# Side-chain changes in an antibody Fv modelled against a DUF5783 family protein

The target is a DUF5783 family protein, or possibly one domain of it.

Target sequence: MTAKFDPEKFEDKYANYFTELQQAYKQAFDVMKDRFDNELVHAIDQQILNESEPYYEGDGQFRIDLPEEPADRIQGVVVADEKVEQVLEHYVEELKRQHRRVFGLDD

Starting Fv, numbered sequentially along each chain: VH: QVQLQQPGAELVKPGASVKVSCKASGYDFTDDYFYWVKQRPGQGLEWIGRISTYIGITNYNQKFKGKATLTVDKSSSTAYMQLSSLTSEDSAVYYCAIRIRYEPKILKYWGQGTSVTVSS VL: DIVMTQSQKFMSTSVGDRVSVTCKASQNIYNKLAWYQQKPGQSPKALIYSASFRASGVPDRFTGSGSGTDFTLTISNVQSEDLAEYFCQQRYSFSVTFGAGTKLELK

Co-folded model of the target and the binder:
Amino acid sequence: MTAKFDPEKFEDKYANYFTELQQAYKQAFDVMKDRFDNELVHAIDQQILNESEPYYEGDGQFRIDLPEEPADRIQGVVVADEKVEQVLEHYVEELKRQHRRVFGLDD
Amino acid sequence: QVQLQQPGAELVKPGASVKVSCKASGYDFTDDYFYWVKQRPGQGLEWIGRISTYIGITNYNQKFKGKATLTVDKSSSTAYMQLSSLTSEDSAVYYCAIRIRYEPKILKYWGQGTSVTVSS
Amino acid sequence: DIVMTQSQKFMSTSVGDRVSVTCKASQNIYNKLAWYQQKPGQSPKALIYSASFRASGVPDRFTGSGSGTDFTLTISNVQSEDLAEYFCQQRYSFSVTFGAGTKLELK
């Protein structure tokens, strides 16, 4: 879907921009798998970012709202909380970048 | 169209176990969470737990740890809840539900419920 | 666990009236609240997500409001088919919790 980005429509993003959200998250996931440990990237995506929510902040900028105590949510991977937080920080920046790209805001 | 199919009723004896199925169809069985919810007659909804279909990670309501065991079979697109050591307090309708990723964060798709009756 | 309190178990109303169902969270859950409708003998039906957005197919006489700890589902121009039980549910924490429900009865 290639509709022009409308900030008012993003207020109800799941109704108006479902396909774009899916694309941004999938593209960020692919970038992160190439940069970091695959198991950790999968765990962060499935256990933390599944509960995340993008918000539009104006001026082509997005914020990614994270669930409570994100590093504590990781199960099934032996990793220090500090490493989870480090990779999560990069992942959030990549999600912001991919939302800008998907909506044509990446000047 | 997404559908969740559960058996309609299970009649079981005290002390036994029961395994309730929830078969998903109408989309790719993907990286989603199945939620299980208990409702006793005339009562509200009580969350039992959830299970990830991708990696099998579970999160349980502490009240149901040791009572409920959640599993998933990706090859048959079926989630299961086993209830052990059944008592009359376990008599209830049990729902499975899903929230598909990237859709609104609300349980939109529900099974019709399985009525579990524990009687001697 | 986050306790979700619906202080009224029953509410009586008439067709055409405006009724408000309240829900209070035991801590700040921001806008991470959903409302469900359950008619007798049926599975719950999604009504409102993220405190204020209607799920697909929900009539516009259903509105959600509130944030933080205090939330309201308002039904304007009540119809006979609105006879149901209404539950709030928080999605802020892993330990998903529901309110005890409010049954709407017609006079």

All structures and effects on binding described here are computed predictions rather than measurements.

## 1. Light-chain F53L

Light-chain Phe53, in CDR-L2, rests against the target's Glu11 and Asp12. Judged against the starting design, which is the first incumbent, F53L confers diminished predicted binding and is set aside. Leucine only grazes Glu11, and heavy-chain Lys105 loses its hold on target Tyr14 and Asn50. The smaller side chain probably covers less of this acidic patch while offering no charge in return.

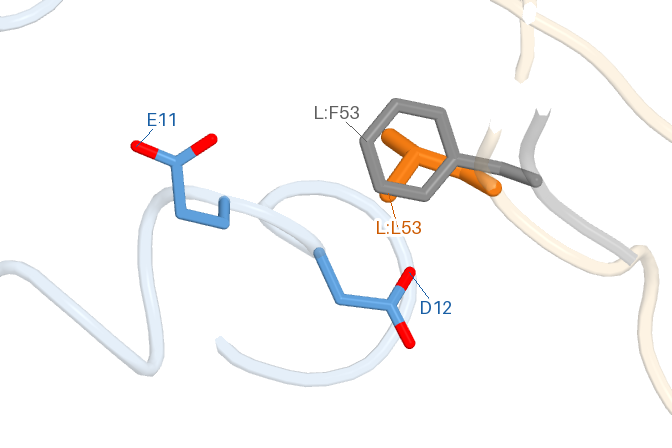
Light-chain F53L beside target Glu11 and Asp12, with the old side chain gray, the new one orange and target residues blue. The close-ups each come from a single predicted structure, whose polar contacts are dashed; a bond that most other predictions lack is treated as absent in the text.

## 2. Heavy-chain D28T/R99K/Y102F

Heavy-chain Asp28, in CDR-H1, has no lasting target contact. In CDR-H3, Arg99 hydrogen-bonds to target Asn50 and pairs with Glu51, while Tyr102 lies against target Phe18, Gln22 and Tyr25.

Following D28T/R99K/Y102F, predicted binding is essentially unaltered, and the incumbent stays. Thr28 is also out of contact, Lys99 scarcely reaches arginine's partners, and Phe102 adds target Leu21 to the ring's neighbours. A polar loss may offset a hydrophobic gain, but the three effects cannot be separated.

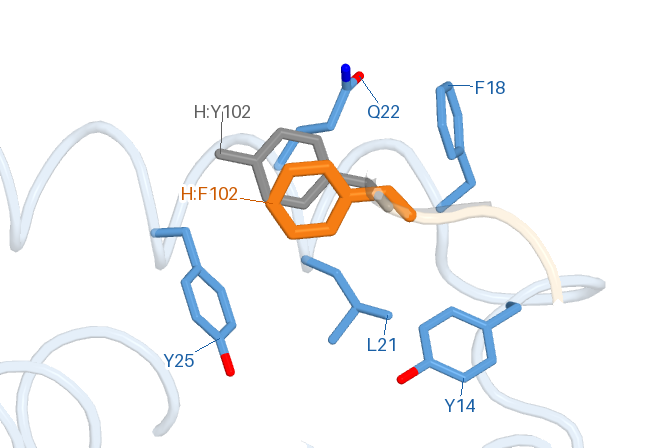
Heavy-chain Y102F with target Tyr14, Phe18, Leu21, Gln22 and Tyr25.

## 3. Light-chain F53Y

This change adds a hydroxyl to the ring that lies against target Glu11 and Asp12. The model indicates that F53Y weakens the interface, so it is dropped. Tyrosine makes no steady target contact, and light-chain Lys32 loses its salt bridge to target Glu53. The hydroxyl may keep the ring from settling where phenylalanine does.

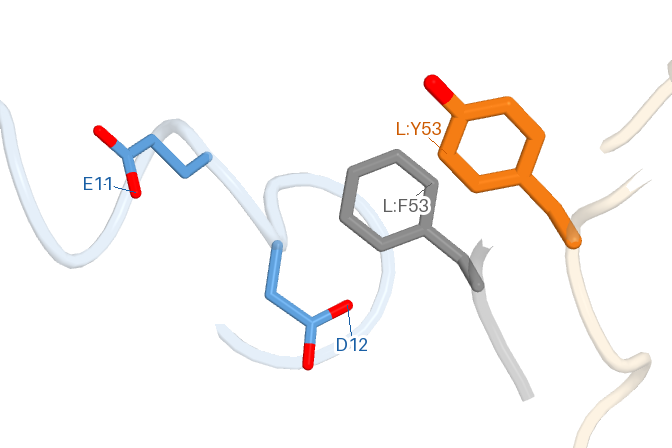
Light-chain F53Y with target Glu11 and Asp12.

## 4. Heavy-chain Y54L

Heavy-chain Tyr54, in CDR-H2, hydrogen-bonds to target His42 and lies along both His42 and Gln46. The predicted affinity of the Y54L variant comes out behind the incumbent's, and tyrosine stays. Leucine just brushes Gln46. It cannot form a side-chain hydrogen bond and lacks the ring's broad face, which probably leaves it little to offer these polar helix residues.

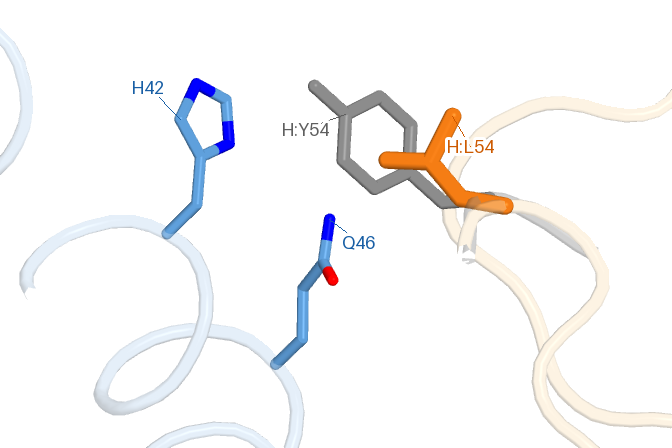
Heavy-chain Y54L with target His42 and Gln46.

## 5. Light-chain F94L

Light-chain Phe94, in CDR-L3, leans on target Arg73. In the model, the F94L variant engages the target more strongly than the incumbent does, and takes its place. Leucine makes only glancing contact with Arg73 and nothing is gained elsewhere, so the contacts do not explain the result.

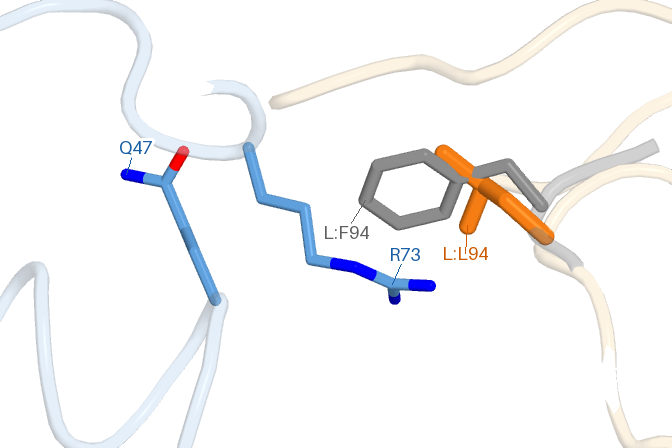
Light-chain F94L with target Gln47 and Arg73.

## 6. Light-chain F53K

A positive charge replaces the ring beside target Glu11 and Asp12. With F53K, the binder is expected to bind about as strongly as the incumbent, and the change is not kept. Lysine merely skims Glu11 without forming a salt bridge, and light-chain Tyr49 loses its hydrogen bond to Asp12. General attraction to the acidic patch may make up for the lost packing.

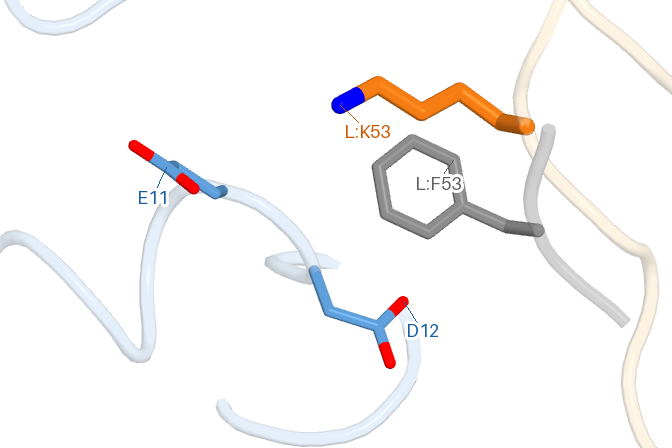
Light-chain F53K with target Glu11 and Asp12.

## 7. Heavy-chain K108A

Heavy-chain Lys108 belongs to CDR-H3 but has no persistent contact with the target. Judged against the incumbent, K108A confers no appreciable change in predicted binding and is not adopted. Alanine is likewise out of contact, suggesting that this positive charge contributes little from where it sits.

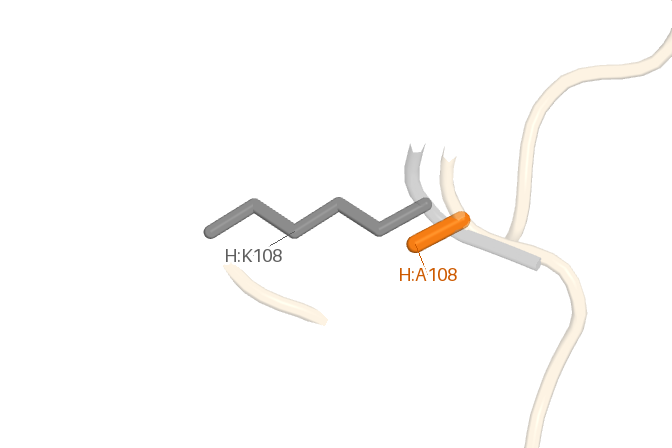
Heavy-chain K108A, with no target residue near enough to be drawn.

## 8. Heavy-chain K105V

Heavy-chain Lys105, in CDR-H3, lies against target Tyr14 and hydrogen-bonds to the backbone of target Asn50. Following K105V, predicted binding is reduced, and the incumbent stands. Valine keeps neither contact, and heavy-chain Tyr33 also loses its grip on target Gln46 and Asn50. The short, branched side chain may seat the loop differently, disturbing contacts beyond its own.

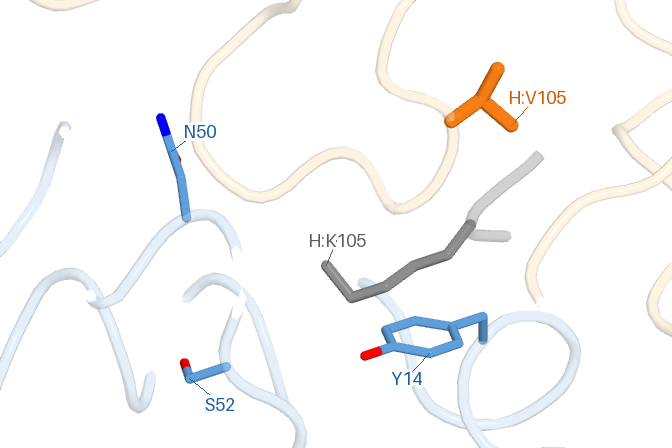
Heavy-chain K105V with target Tyr14, Asn50 and Ser52.

## 9. Heavy-chain Y33E

Heavy-chain Tyr33, in CDR-H1, hydrogen-bonds to the backbone of target Gln46 and presses against Asn50. According to the model, Y33E weakens the interface, and it is discarded. Glutamate hardly reaches either residue, the binder moves on the target, and heavy-chain Arg50 loses its salt bridge to target Glu51. A flexible, charged side chain seems a poor substitute for a ring against this helix.

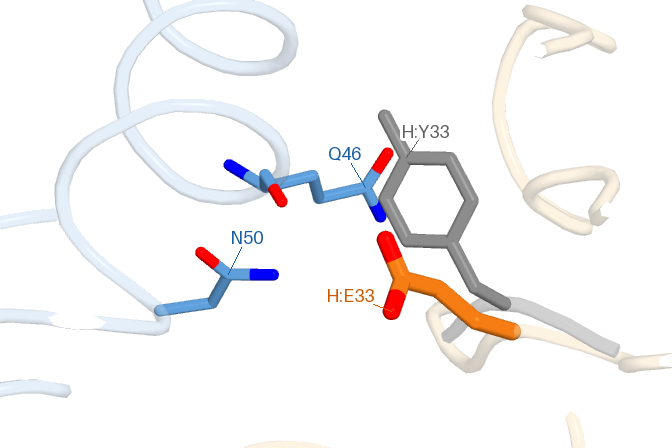
Heavy-chain Y33E with target Gln46 and Asn50, the old binder laid onto the new pose.

## 10. Heavy-chain Y33K

The same tyrosine, in contact with target Gln46 and Asn50, now gives way to a positive charge. The predicted affinity of the Y33K variant comes out far behind, leaving the incumbent in place. Lysine makes only faint contact with target Gln46, Gln47, Asn50 and Glu51, and heavy-chain Arg50 again loses its bridge to Glu51. Both charges fare poorly here, and lysine may additionally repel the binder's nearby arginines.

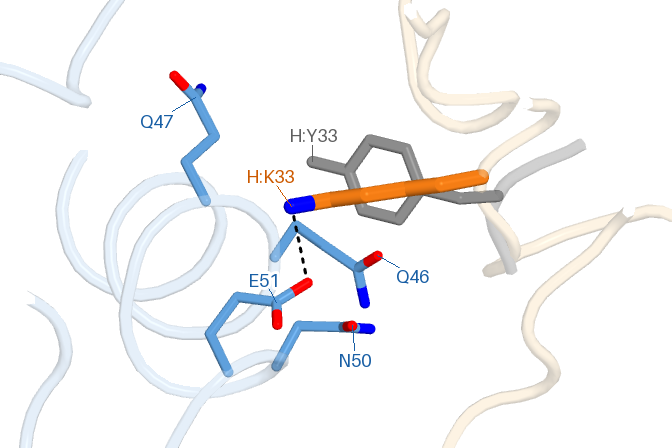
Heavy-chain Y33K with target Gln46, Gln47, Asn50 and Glu51.

## 11. Heavy-chain Y102F/K105P with light-chain Y30R

In the incumbent, heavy-chain Tyr102 touches target Gln22 and Tyr25, and Lys105 contacts target Tyr14 and the Asn50 backbone. Light-chain Tyr30, in CDR-L1, has no stable partner.

The variant carrying Y102F/K105P/Y30R is predicted to engage the target more strongly and becomes the incumbent. Phe102 extends its contacts to target Phe18 and Leu21, a nonpolar surface suited to a plain ring. Pro105 gives up the hydrogen bond but, unlike valine, stays against Tyr14 and may stiffen the loop. Arg30 forms a salt bridge with target Asp65. This trial alone cannot divide the credit.

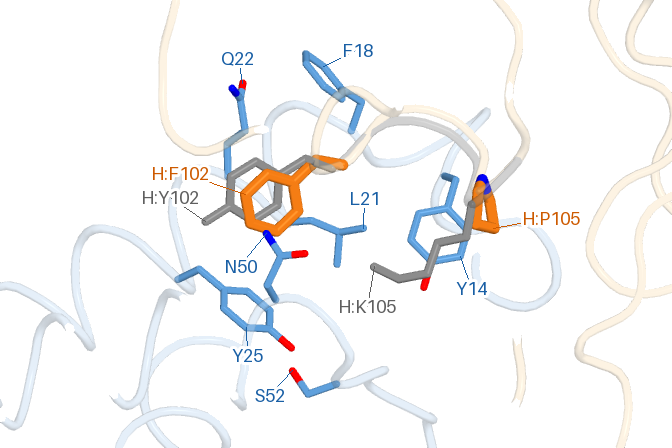
Heavy-chain Y102F and K105P with target Tyr14, Phe18, Leu21, Gln22, Tyr25 and Asn50.

## 12. Light-chain F53K

This change is tried again on the present incumbent, where light-chain Phe53 only grazes target Glu11. With F53K, the binder is now expected to bind more strongly, and the change is carried forward. Lysine forms a salt bridge with Glu11 and a hydrogen bond to its backbone, while light-chain Arg91 switches from target Glu53 to Glu51. The contrast with trial 6 suggests that background matters: here the ring has little packing to lose, and lysine reaches its partner.

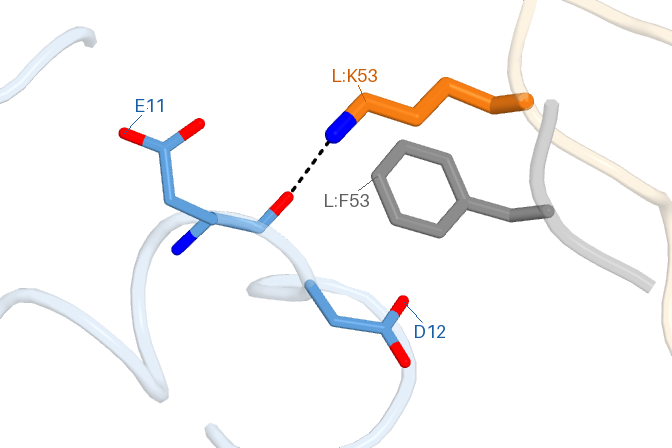
Light-chain F53K with target Glu11 and Asp12.

## 13. Heavy-chain Y54D

Heavy-chain Tyr54 now rests against target His42 and Gln46 without a hydrogen bond. Judged against the incumbent, Y54D confers no real change in predicted binding, and tyrosine is retained. Aspartate gives up the packing but hydrogen-bonds to His42. Together with the earlier leucine variant, this suggests that either a ring or a polar bond can serve, provided His42 is engaged.

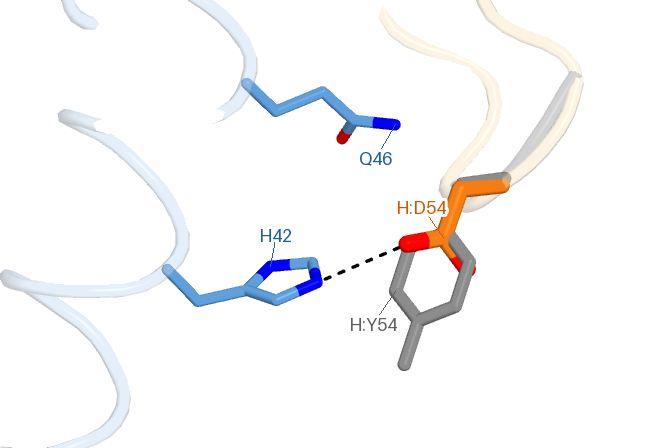
Heavy-chain Y54D with target His42 and Gln46.

## 14. Light-chain R30Y

Light-chain Arg30, which now forms salt bridges with target Asp65 and Glu68, reverts to tyrosine. Following R30Y, predicted binding is reduced, so arginine stays. Tyrosine loses both bridges and finds no other steady contact. The reversal isolates one change from trial 11 and indicates that a long, positive side chain is useful beside these two carboxylates.

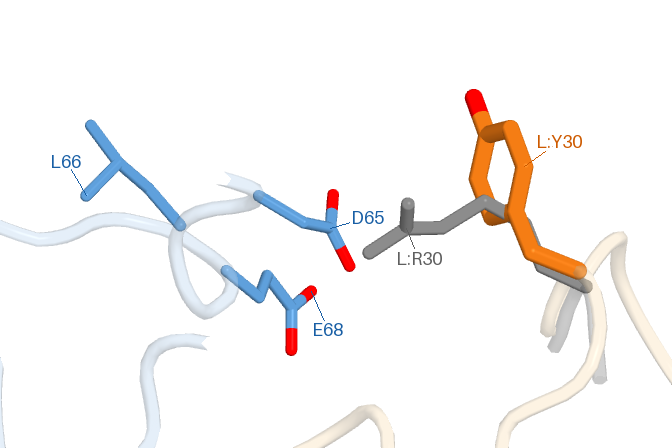
Light-chain R30Y with target Asp65, Leu66 and Glu68.

## 15. Heavy-chain Y33W

A larger ring replaces the tyrosine that touches target Asn50 and hydrogen-bonds to the Gln46 backbone. The model indicates that Y33W leaves the strength of the interface about the same, and the incumbent is kept. Tryptophan touches both residues only lightly, so direct contacts do not account for the tolerance. An uncharged aromatic may preserve the local shape in a way that glutamate and lysine do not, making the hydrogen bond dispensable.

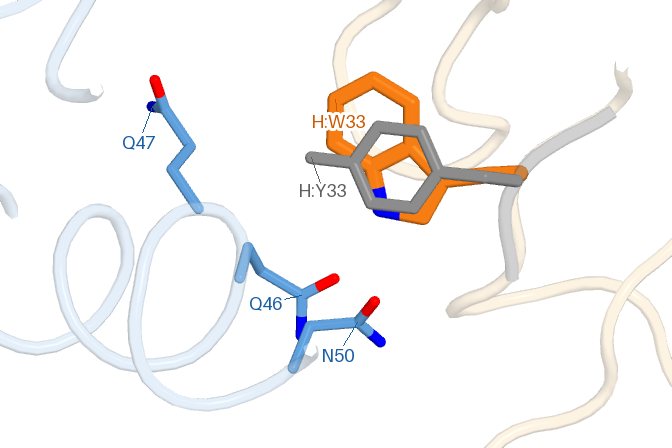
Heavy-chain Y33W with target Gln46, Gln47 and Asn50.

## The final design

The best design emerges from trial 12 and carries heavy-chain Y102F/K105P and light-chain Y30R/F53K/F94L. It is predicted to bind far more strongly than the starting design, through a confidently modelled interface.

Final sequence: VH: QVQLQQPGAELVKPGASVKVSCKASGYDFTDDYFYWVKQRPGQGLEWIGRISTYIGITNYNQKFKGKATLTVDKSSSTAYMQLSSLTSEDSAVYYCAIRIRFEPPILKYWGQGTSVTVSS VL: DIVMTQSQKFMSTSVGDRVSVTCKASQNIRNKLAWYQQKPGQSPKALIYSASKRASGVPDRFTGSGSGTDFTLTISNVQSEDLAEYFCQQRYSLSVTFGAGTKLELK

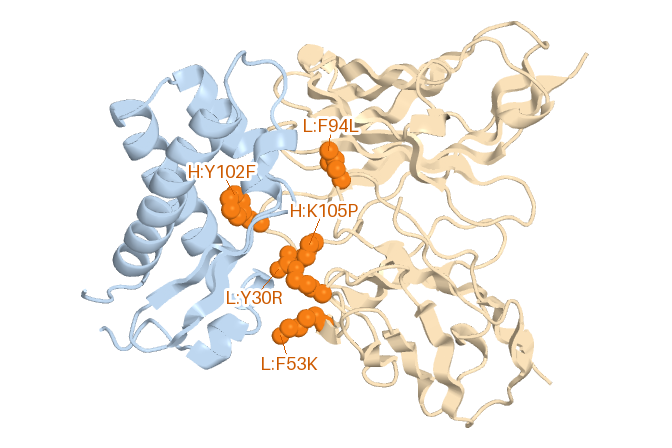
The final complex, with the target pale blue, the binder pale orange and side chains that differ from the start shown as orange spheres.

## What the predictions favor

The predictions favor positive side chains placed within reach of the target's acidic residues. The direct evidence comes from light-chain Arg30, facing target Asp65 and Glu68, and light-chain Lys53, which helps once it can pair with target Glu11. Light-chain Lys32 and Arg91 and heavy-chain Arg50, Arg99 and Arg101 supply further bridges to target Asp45, Glu51, Glu53 and Asp65, though none is tested alone.

The target's helices call for rings. Heavy-chain position 33 favors an uncharged aromatic near target Gln46 and Asn50, and position 54 accepts tyrosine or aspartate against target His42. Heavy-chain Phe102 covers target Phe18, Leu21, Gln22 and Tyr25, and Pro105 meets target Tyr14, but their separate contributions remain unknown. Leucine is preferred to phenylalanine at light-chain 94, for no evident reason.

The choices to avoid are either charge at heavy-chain 33, especially lysine, along with leucine at heavy-chain 54, valine at heavy-chain 105, and leucine or tyrosine at light-chain 53. Each gives up a modelled contact without forming a firm one of its own.